The target was a glutaredoxin domain-containing protein from an unclassified Shewanella, and the binder was a 121-residue nanobody, numbered here sequentially along its chain.

Target sequence: MKQGLLLLLIGFCLYKAWQDFGPKPSLPPLYNEPYIAVYGRDSCGHTQRLLQGLKQQGIEPHYLNVDDMNIADSLRARMEKQNIETQRYNLPVVDVNASLTIRPTLASVQDSFLNQ

Starting nanobody: QVQLVESGGGLVQAGGSLRLSCAASGFTGGILYGAWYRQAPGKEREWVAAIITRIGKTRYADSVKGRFTISRDNAKNTVYLQMNSLKPEDTAVYYCNVYALISGTNLRSYWGQGTQVTVSA

A model of the two together, with the target as the first chain:
Amino acid sequence: MKQGLLLLLIGFCLYKAWQDFGPKPSLPPLYNEPYIAVYGRDSCGHTQRLLQGLKQQGIEPHYLNVDDMNIADSLRARMEKQNIETQRYNLPVVDVNASLTIRPTLASVQDSFLNQ
Amino acid sequence: QVQLVESGGGLVQAGGSLRLSCAASGFTGGILYGAWYRQAPGKEREWVAAIITRIGKTRYADSVKGRFTISRDNAKNTVYLQMNSLKPEDTAVYYCNVYALISGTNLRSYWGQGTQVTVSA
Repeated sequence: MKQGLLLLLIGFCLYKAWQDFGPKPSLPPLYNEPYIAVYGRDSCGHTQRLLQGLKQQGIEPHYLNVDDMNIADSLRARMEKQNIETQRYNLPVVDVNASLTIRPTLASVQDSFLNQ
Repeated sequence: QVQLVESGGGLVQAGGSLRLSCAASGFTGGILYGAWYRQAPGKEREWVAAIITRIGKTRYADSVKGRFTISRDNAKNTVYLQMNSLKPEDTAVYYCNVYALISGTNLRSYWGQGTQVTVSA
């Protein structure tokens, strides 16, 4: 009984260690070149402010409008692969070189691009 | 006033080599990102190579991998594209794109005017 309980505790600790430090599934990049892709809507103020900020710096992101069902389905699949909730999420979702973030700042998008 | 000066284009036989340069001036920060694009007649502009100059990381389009090498000289604010084993399908106008800090944290993207590369059979 005590040996069985010890093995269960060891098993749980090994599971948690693998879960915390083990390899995560990676996303395939959307494009061959280094990129910024912005998933959002024309009607979303946060989306439009981010796009405007990038445009004012002369940076042209790929804008992916989630009102297109193919784009929305693709985003959902990529978020699920990264264990990100897909039933309810804020826009924009930004993909910088296969790294997804929810509603990032302009500065954080630029920093992510320049460190990858 | 930021200026990009592209050079090194020209006419070359298939199998030959060219080295493109993109020299940037008119800003106080450094170049943080450099890239080359190309546009052949009747085609859309396509990405060729990129370098994140701060960390030296490079990426290449599949069509040029192993033949082209992007590099930088941070002291000269210059990005290079060494093009070896050139093919007729490499014929295009080549454009330099850089992201530079103009002042403080003011990041800007700039494009060169383009340089013609023509590869004859």

Every structure and outcome below is an in silico prediction, and none was measured.

The starting design sat across three stretches of the target. Binder W47, in the framework, lay against the target's N32, E33 and P34 loop, and binder Y33, A50 and R59 also touched P34. Binder L32, Y33, I52, R54 and K57 covered the target's C-terminal end, from F113 to Q116. CDR3 reached the target's Q56 to I59 segment and the helix bearing Q110, with binder Y99 resting on target I59 and F113.

The first mutant was R59->K, in CDR2, where the arginine had touched target P34 and hydrogen-bonded to N97. The mutation was predicted to benefit binding, and it became the running best. The lysine stayed on P34 but traded the N97 bond for one to the backbone of target N32. A slimmer side chain with the same positive charge may fit more easily beside this loop.

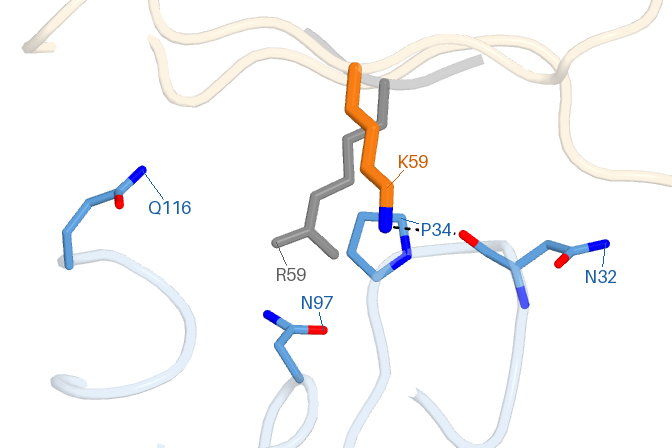
R59->K beside target N32, P34 and N97, with the old side chain in gray, the new one in orange and target residues in blue. Throughout, dashed lines are the polar contacts of just the one model drawn; the discussion ignores those that don't recur across predictions.

Y33->F removed the hydroxyl from a CDR1 tyrosine that, in the running best, rested on target F113. The modelled interaction lost a great deal of strength. The phenylalanine still touched F113 and reached P34 too, so the contacts do not explain the drop, though it suggests that the hydroxyl matters.

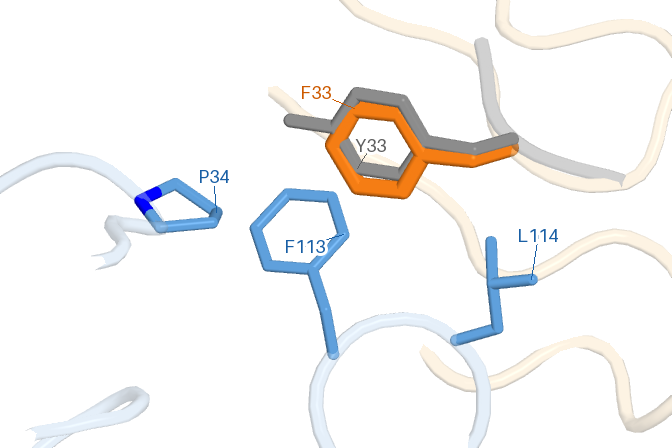
Y33->F with target P34, F113 and L114.

Y33->I put a branched aliphatic residue in place of the same ring on target F113. Against the running best, it was predicted to be far worse. The binder could no longer be placed with confidence, perhaps because isoleucine has neither the reach nor the polar tip of tyrosine.

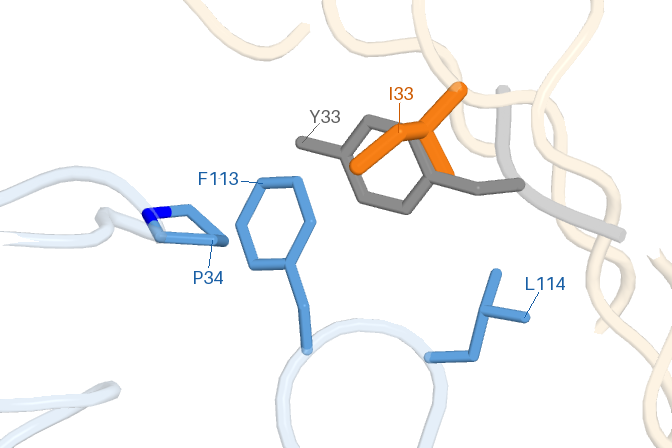
Y33->I with target P34, F113 and L114.

R54->M replaced a CDR2 arginine that hydrogen-bonded to target N115. In the model, this seemed to hurt binding badly, and no reliable pose emerged. Methionine is long and flexible too, but its side chain is uncharged and cannot donate a hydrogen bond, which may be what this end of the target requires.

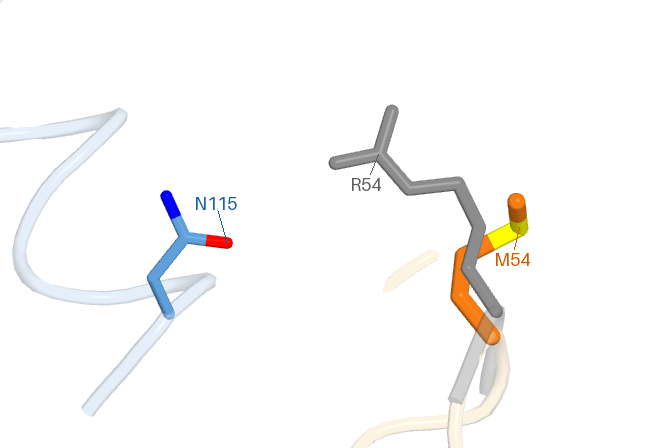
R54->M with target N115.

L107->Y changed a CDR3 leucine that lay against target Q110 and made a backbone hydrogen bond to Q57. Bearing this substitution, the binder was predicted to bind less strongly. The tyrosine touched target L114 instead, and its neighbors shifted. Binder Y99 left F113 for L114 and a hydrogen bond to Q110, while binder K57 lost target Q116 and binder R108 lost target Q57. The larger ring probably disturbed more than it added.

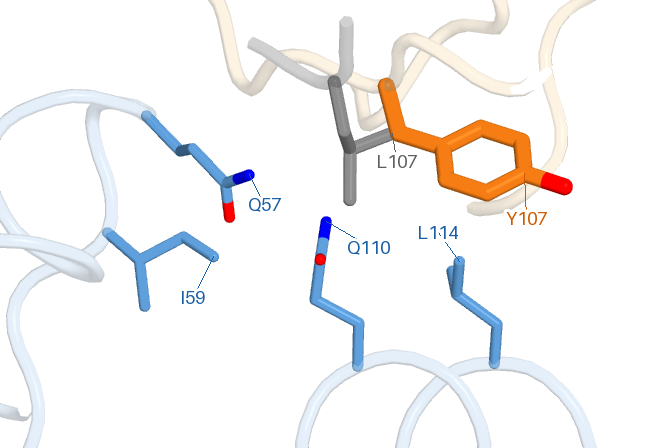
L107->Y with target Q57, I59, Q110 and L114.

A50->F enlarged a CDR2 alanine that sat against target P34. The computed verdict was strongly unfavorable, and the complex had no dependable arrangement. With several binder residues already gathered around that proline, there was probably no room for a phenyl ring.

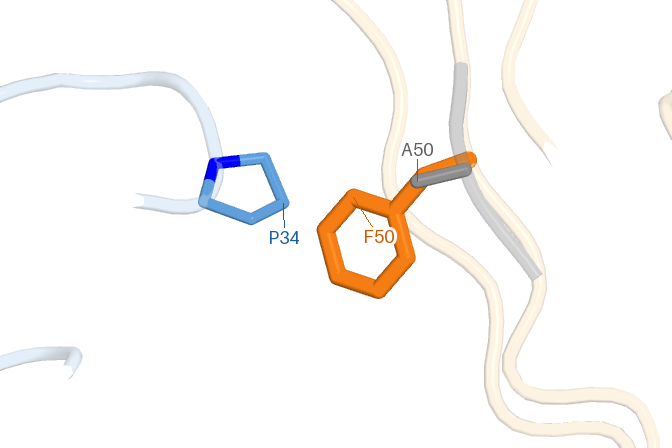
A50->F with target P34.

Y33->L returned to the tyrosine on target F113. The mutation was predicted to be very harmful to binding. As with isoleucine, the pose was uncertain, suggesting that hydrophobic bulk alone cannot stand in for this tyrosine.

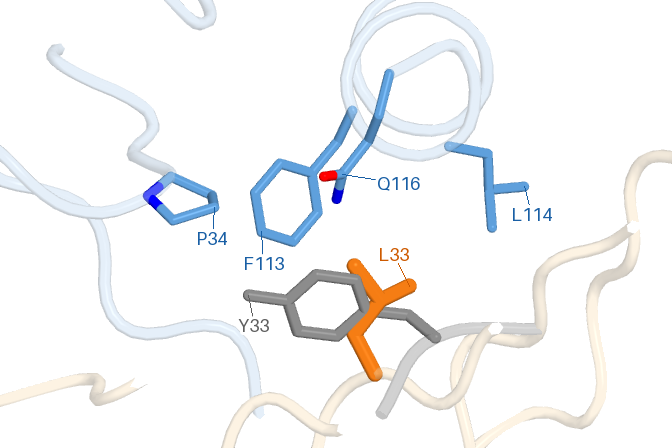
Y33->L with target P34, F113, L114 and Q116.

L107->N swapped the leucine on target Q110 for a polar residue of similar size. The predicted interaction fell far below that of the running best, with no convincing pose. Taken with the tyrosine mutant, this suggests that the position needs a side chain that is both nonpolar and moderate in size.

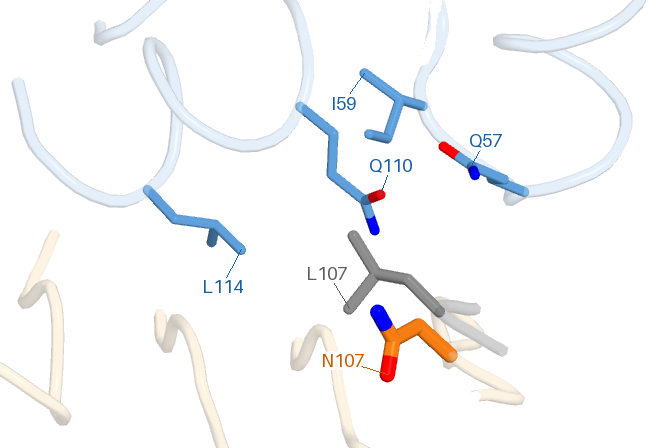
L107->N with target Q57, I59, Q110 and L114.

K57->A shortened the CDR2 lysine that lay along target Q116. Compared with the running best, the prediction was much worse. The alanine made no lasting contact, and binder K59 also lost both its bond to target N32 and its contact with P34. The long lysine may help hold this side of CDR2 against the target.

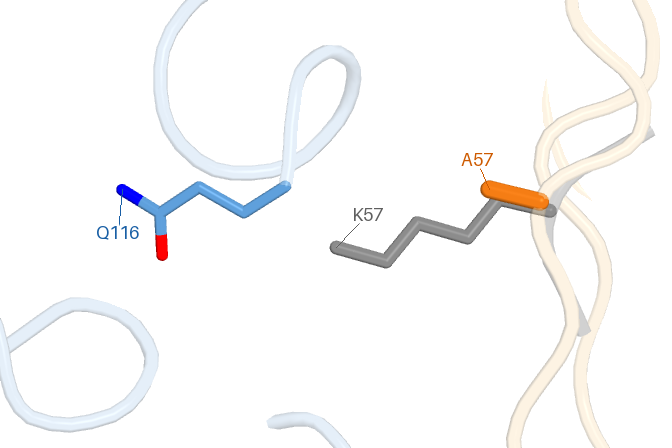
K57->A with target Q116.

I55->T altered a CDR2 isoleucine that had no consistent contact with the target. It seemed to help predicted binding, and the running best became R59->K/I55->T. The threonine made no consistent contact either, so the interface offers no direct explanation. A more polar residue may simply suit this part of the loop.

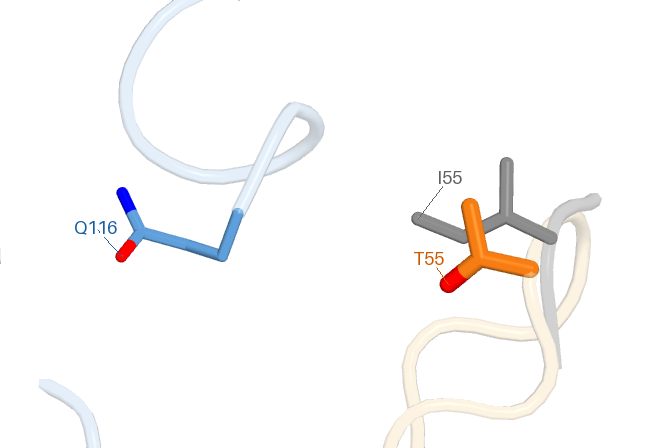
I55->T with target Q116.

Y33->F came up again, now on the running best carrying T55, where the tyrosine still lay on target F113. With this substitution, the binder was expected to bind far less strongly. This time it had no trustworthy pose. The same loss on two backgrounds strengthens the case for the hydroxyl, although its role remains unclear.

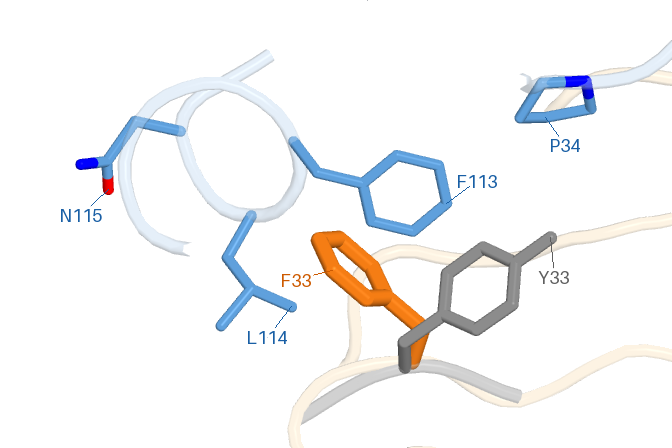
Y33->F, laid onto the earlier design's pose, with target P34, F113, L114 and N115.

S109->T added a methyl group to a CDR3 serine. That serine paired backbone to backbone with target Q57, touched G58 and hydrogen-bonded to the G58 backbone. The model judged the change highly unfavorable. Threonine kept both G58 contacts but lost the pairing with Q57, while binder Y99 picked up target L114. The extra branch may have kept the two backbones from approaching closely.

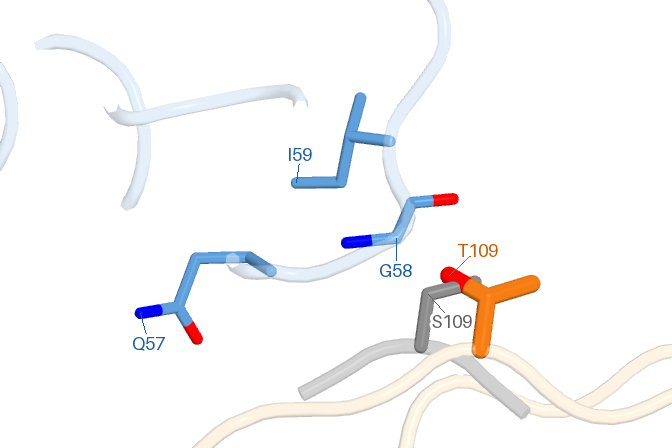
S109->T with target Q57, G58 and I59.

L32->P replaced the CDR1 leucine that touched target L114. The mutation was predicted to be of little consequence, and the running best stayed as it was. Proline touched L114 as well, so a compact nonpolar residue appears to be enough here.

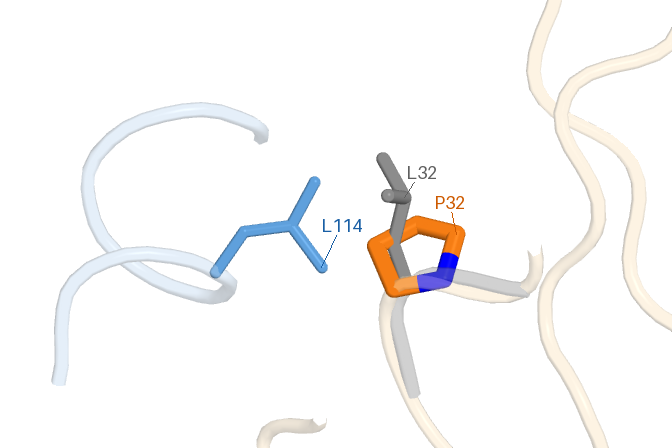
L32->P with target L114.

S109->N put a longer polar side chain where the serine met target Q57 and G58. The computed interaction was far weaker than that of the running best, and the binder found no secure placement. Asparagine and threonine can both form hydrogen bonds, so their extra size is the likelier problem.

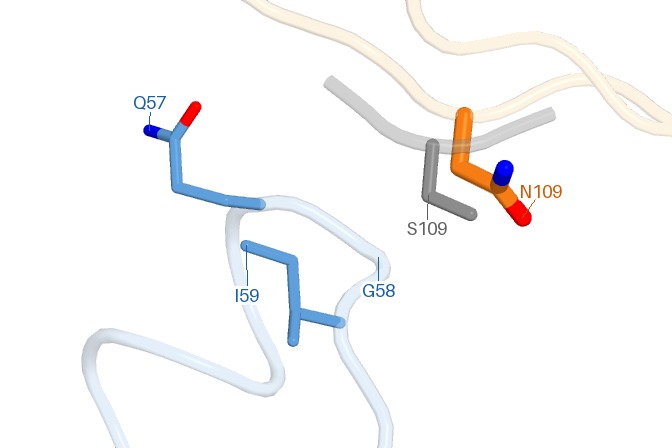
S109->N with target Q57, G58 and I59.

K59->E reversed the charge of the lysine that touched target P34 and bonded to the N32 backbone. Next to the running best, it came out far worse in the prediction, without a credible pose. Glutamate cannot donate a hydrogen bond to a backbone carbonyl, and it may be repelled by the target's nearby E33. Arginine and lysine would avoid both problems.

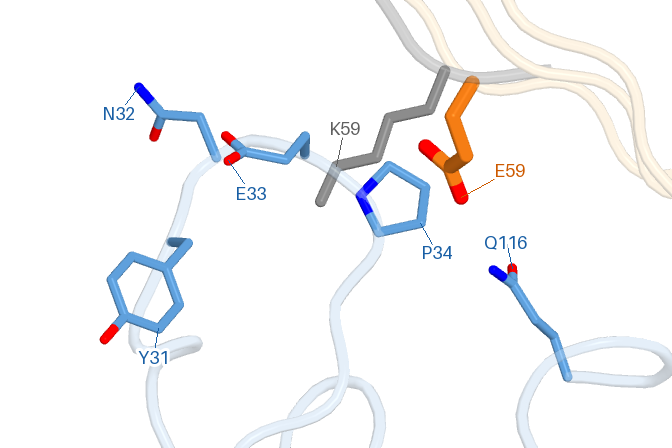
K59->E with target Y31, N32, E33 and P34.

L32->Y placed an aromatic ring where the leucine touched target L114. This appeared to hurt modelled binding severely. The tyrosine still touched L114, so no lost contact accounts for the result. Since leucine and proline were both accommodated, the ring may be too large or too polar.

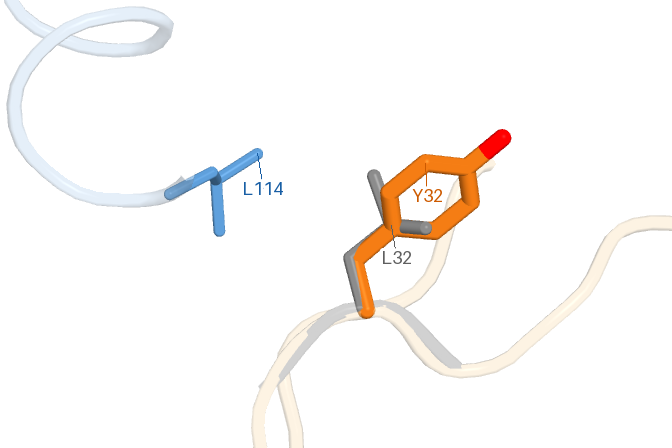
L32->Y with target L114.

I52->W enlarged a CDR2 isoleucine whose only contact in the running best was target L114. Carrying this mutation, the binder was predicted to bind more strongly, and the running best became R59->K/I55->T/I52->W. The tryptophan kept L114, added P34 and Q116, and hydrogen-bonded to the backbone of F113. Its broad ring seems to bridge the proline loop and the C-terminal end, with the indole NH supplying a polar anchor.

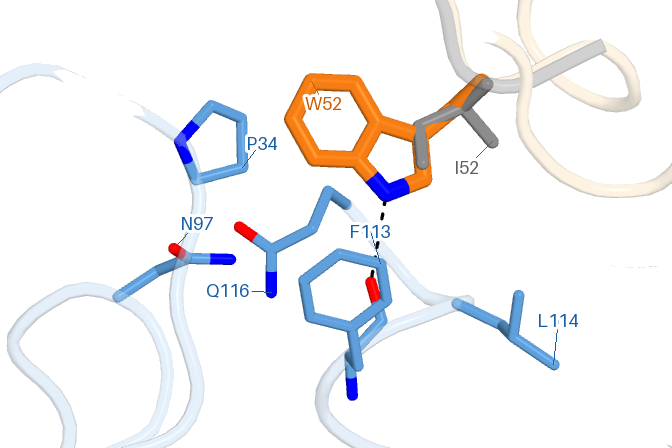
I52->W with target P34, F113, L114 and Q116.

W52->N exchanged that tryptophan, with its contacts to target P34, F113, L114 and Q116, for a small amide. The computed call was strongly unfavorable. Asparagine made a hydrogen bond to the L114 backbone but kept none of the packing. A hydrogen bond alone apparently cannot replace the surface that the ring covered.

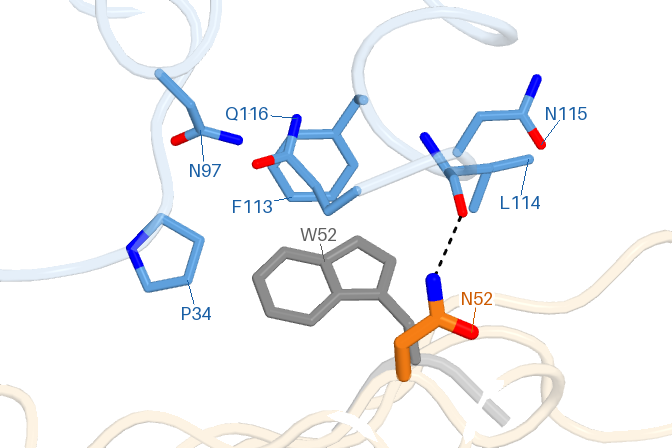
W52->N with target P34, F113, L114 and Q116.

The best design overall was therefore I52->W/I55->T/R59->K, with all three mutations in CDR2. It was predicted to bind far better than the starting design, and its interface was modelled with confidence.

Final nanobody: QVQLVESGGGLVQAGGSLRLSCAASGFTGGILYGAWYRQAPGKEREWVAAIWTRTGKTKYADSVKGRFTISRDNAKNTVYLQMNSLKPEDTAVYYCNVYALISGTNLRSYWGQGTQVTVSA

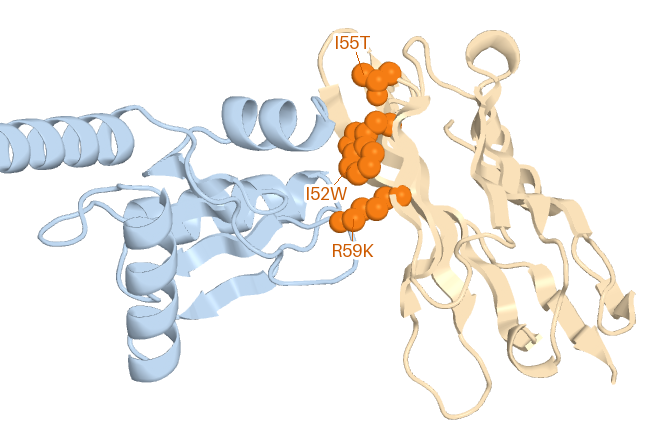
The whole final complex, with the target in pale blue, the binder in pale orange and the side chains that differ from the start as orange spheres.

The predictions favor a binder that spans the target's P34 loop and its F113 to Q116 end while holding CDR3 close against Q57 and G58. At the center, they favor tryptophan at binder position 52, tyrosine at 33 and a small residue such as alanine at 50. Around these, they favor long, positive side chains: lysine at 59 for the target's N32 backbone, lysine at 57 along Q116 and arginine at 54 near N115. Binder W47 and Y99 also contribute contacts, but neither was mutated.

Elsewhere, the predictions favor serine at binder position 109, leucine at 107, leucine or proline at 32, and threonine over isoleucine at 55. They argue against large rings at 32, 50 and 107, growth at 109, a negative charge at 59, and loss of the long basic side chain at 54 or 57. Small polar residues at 52 or 107 are also best avoided, as is replacing Y33, even with phenylalanine.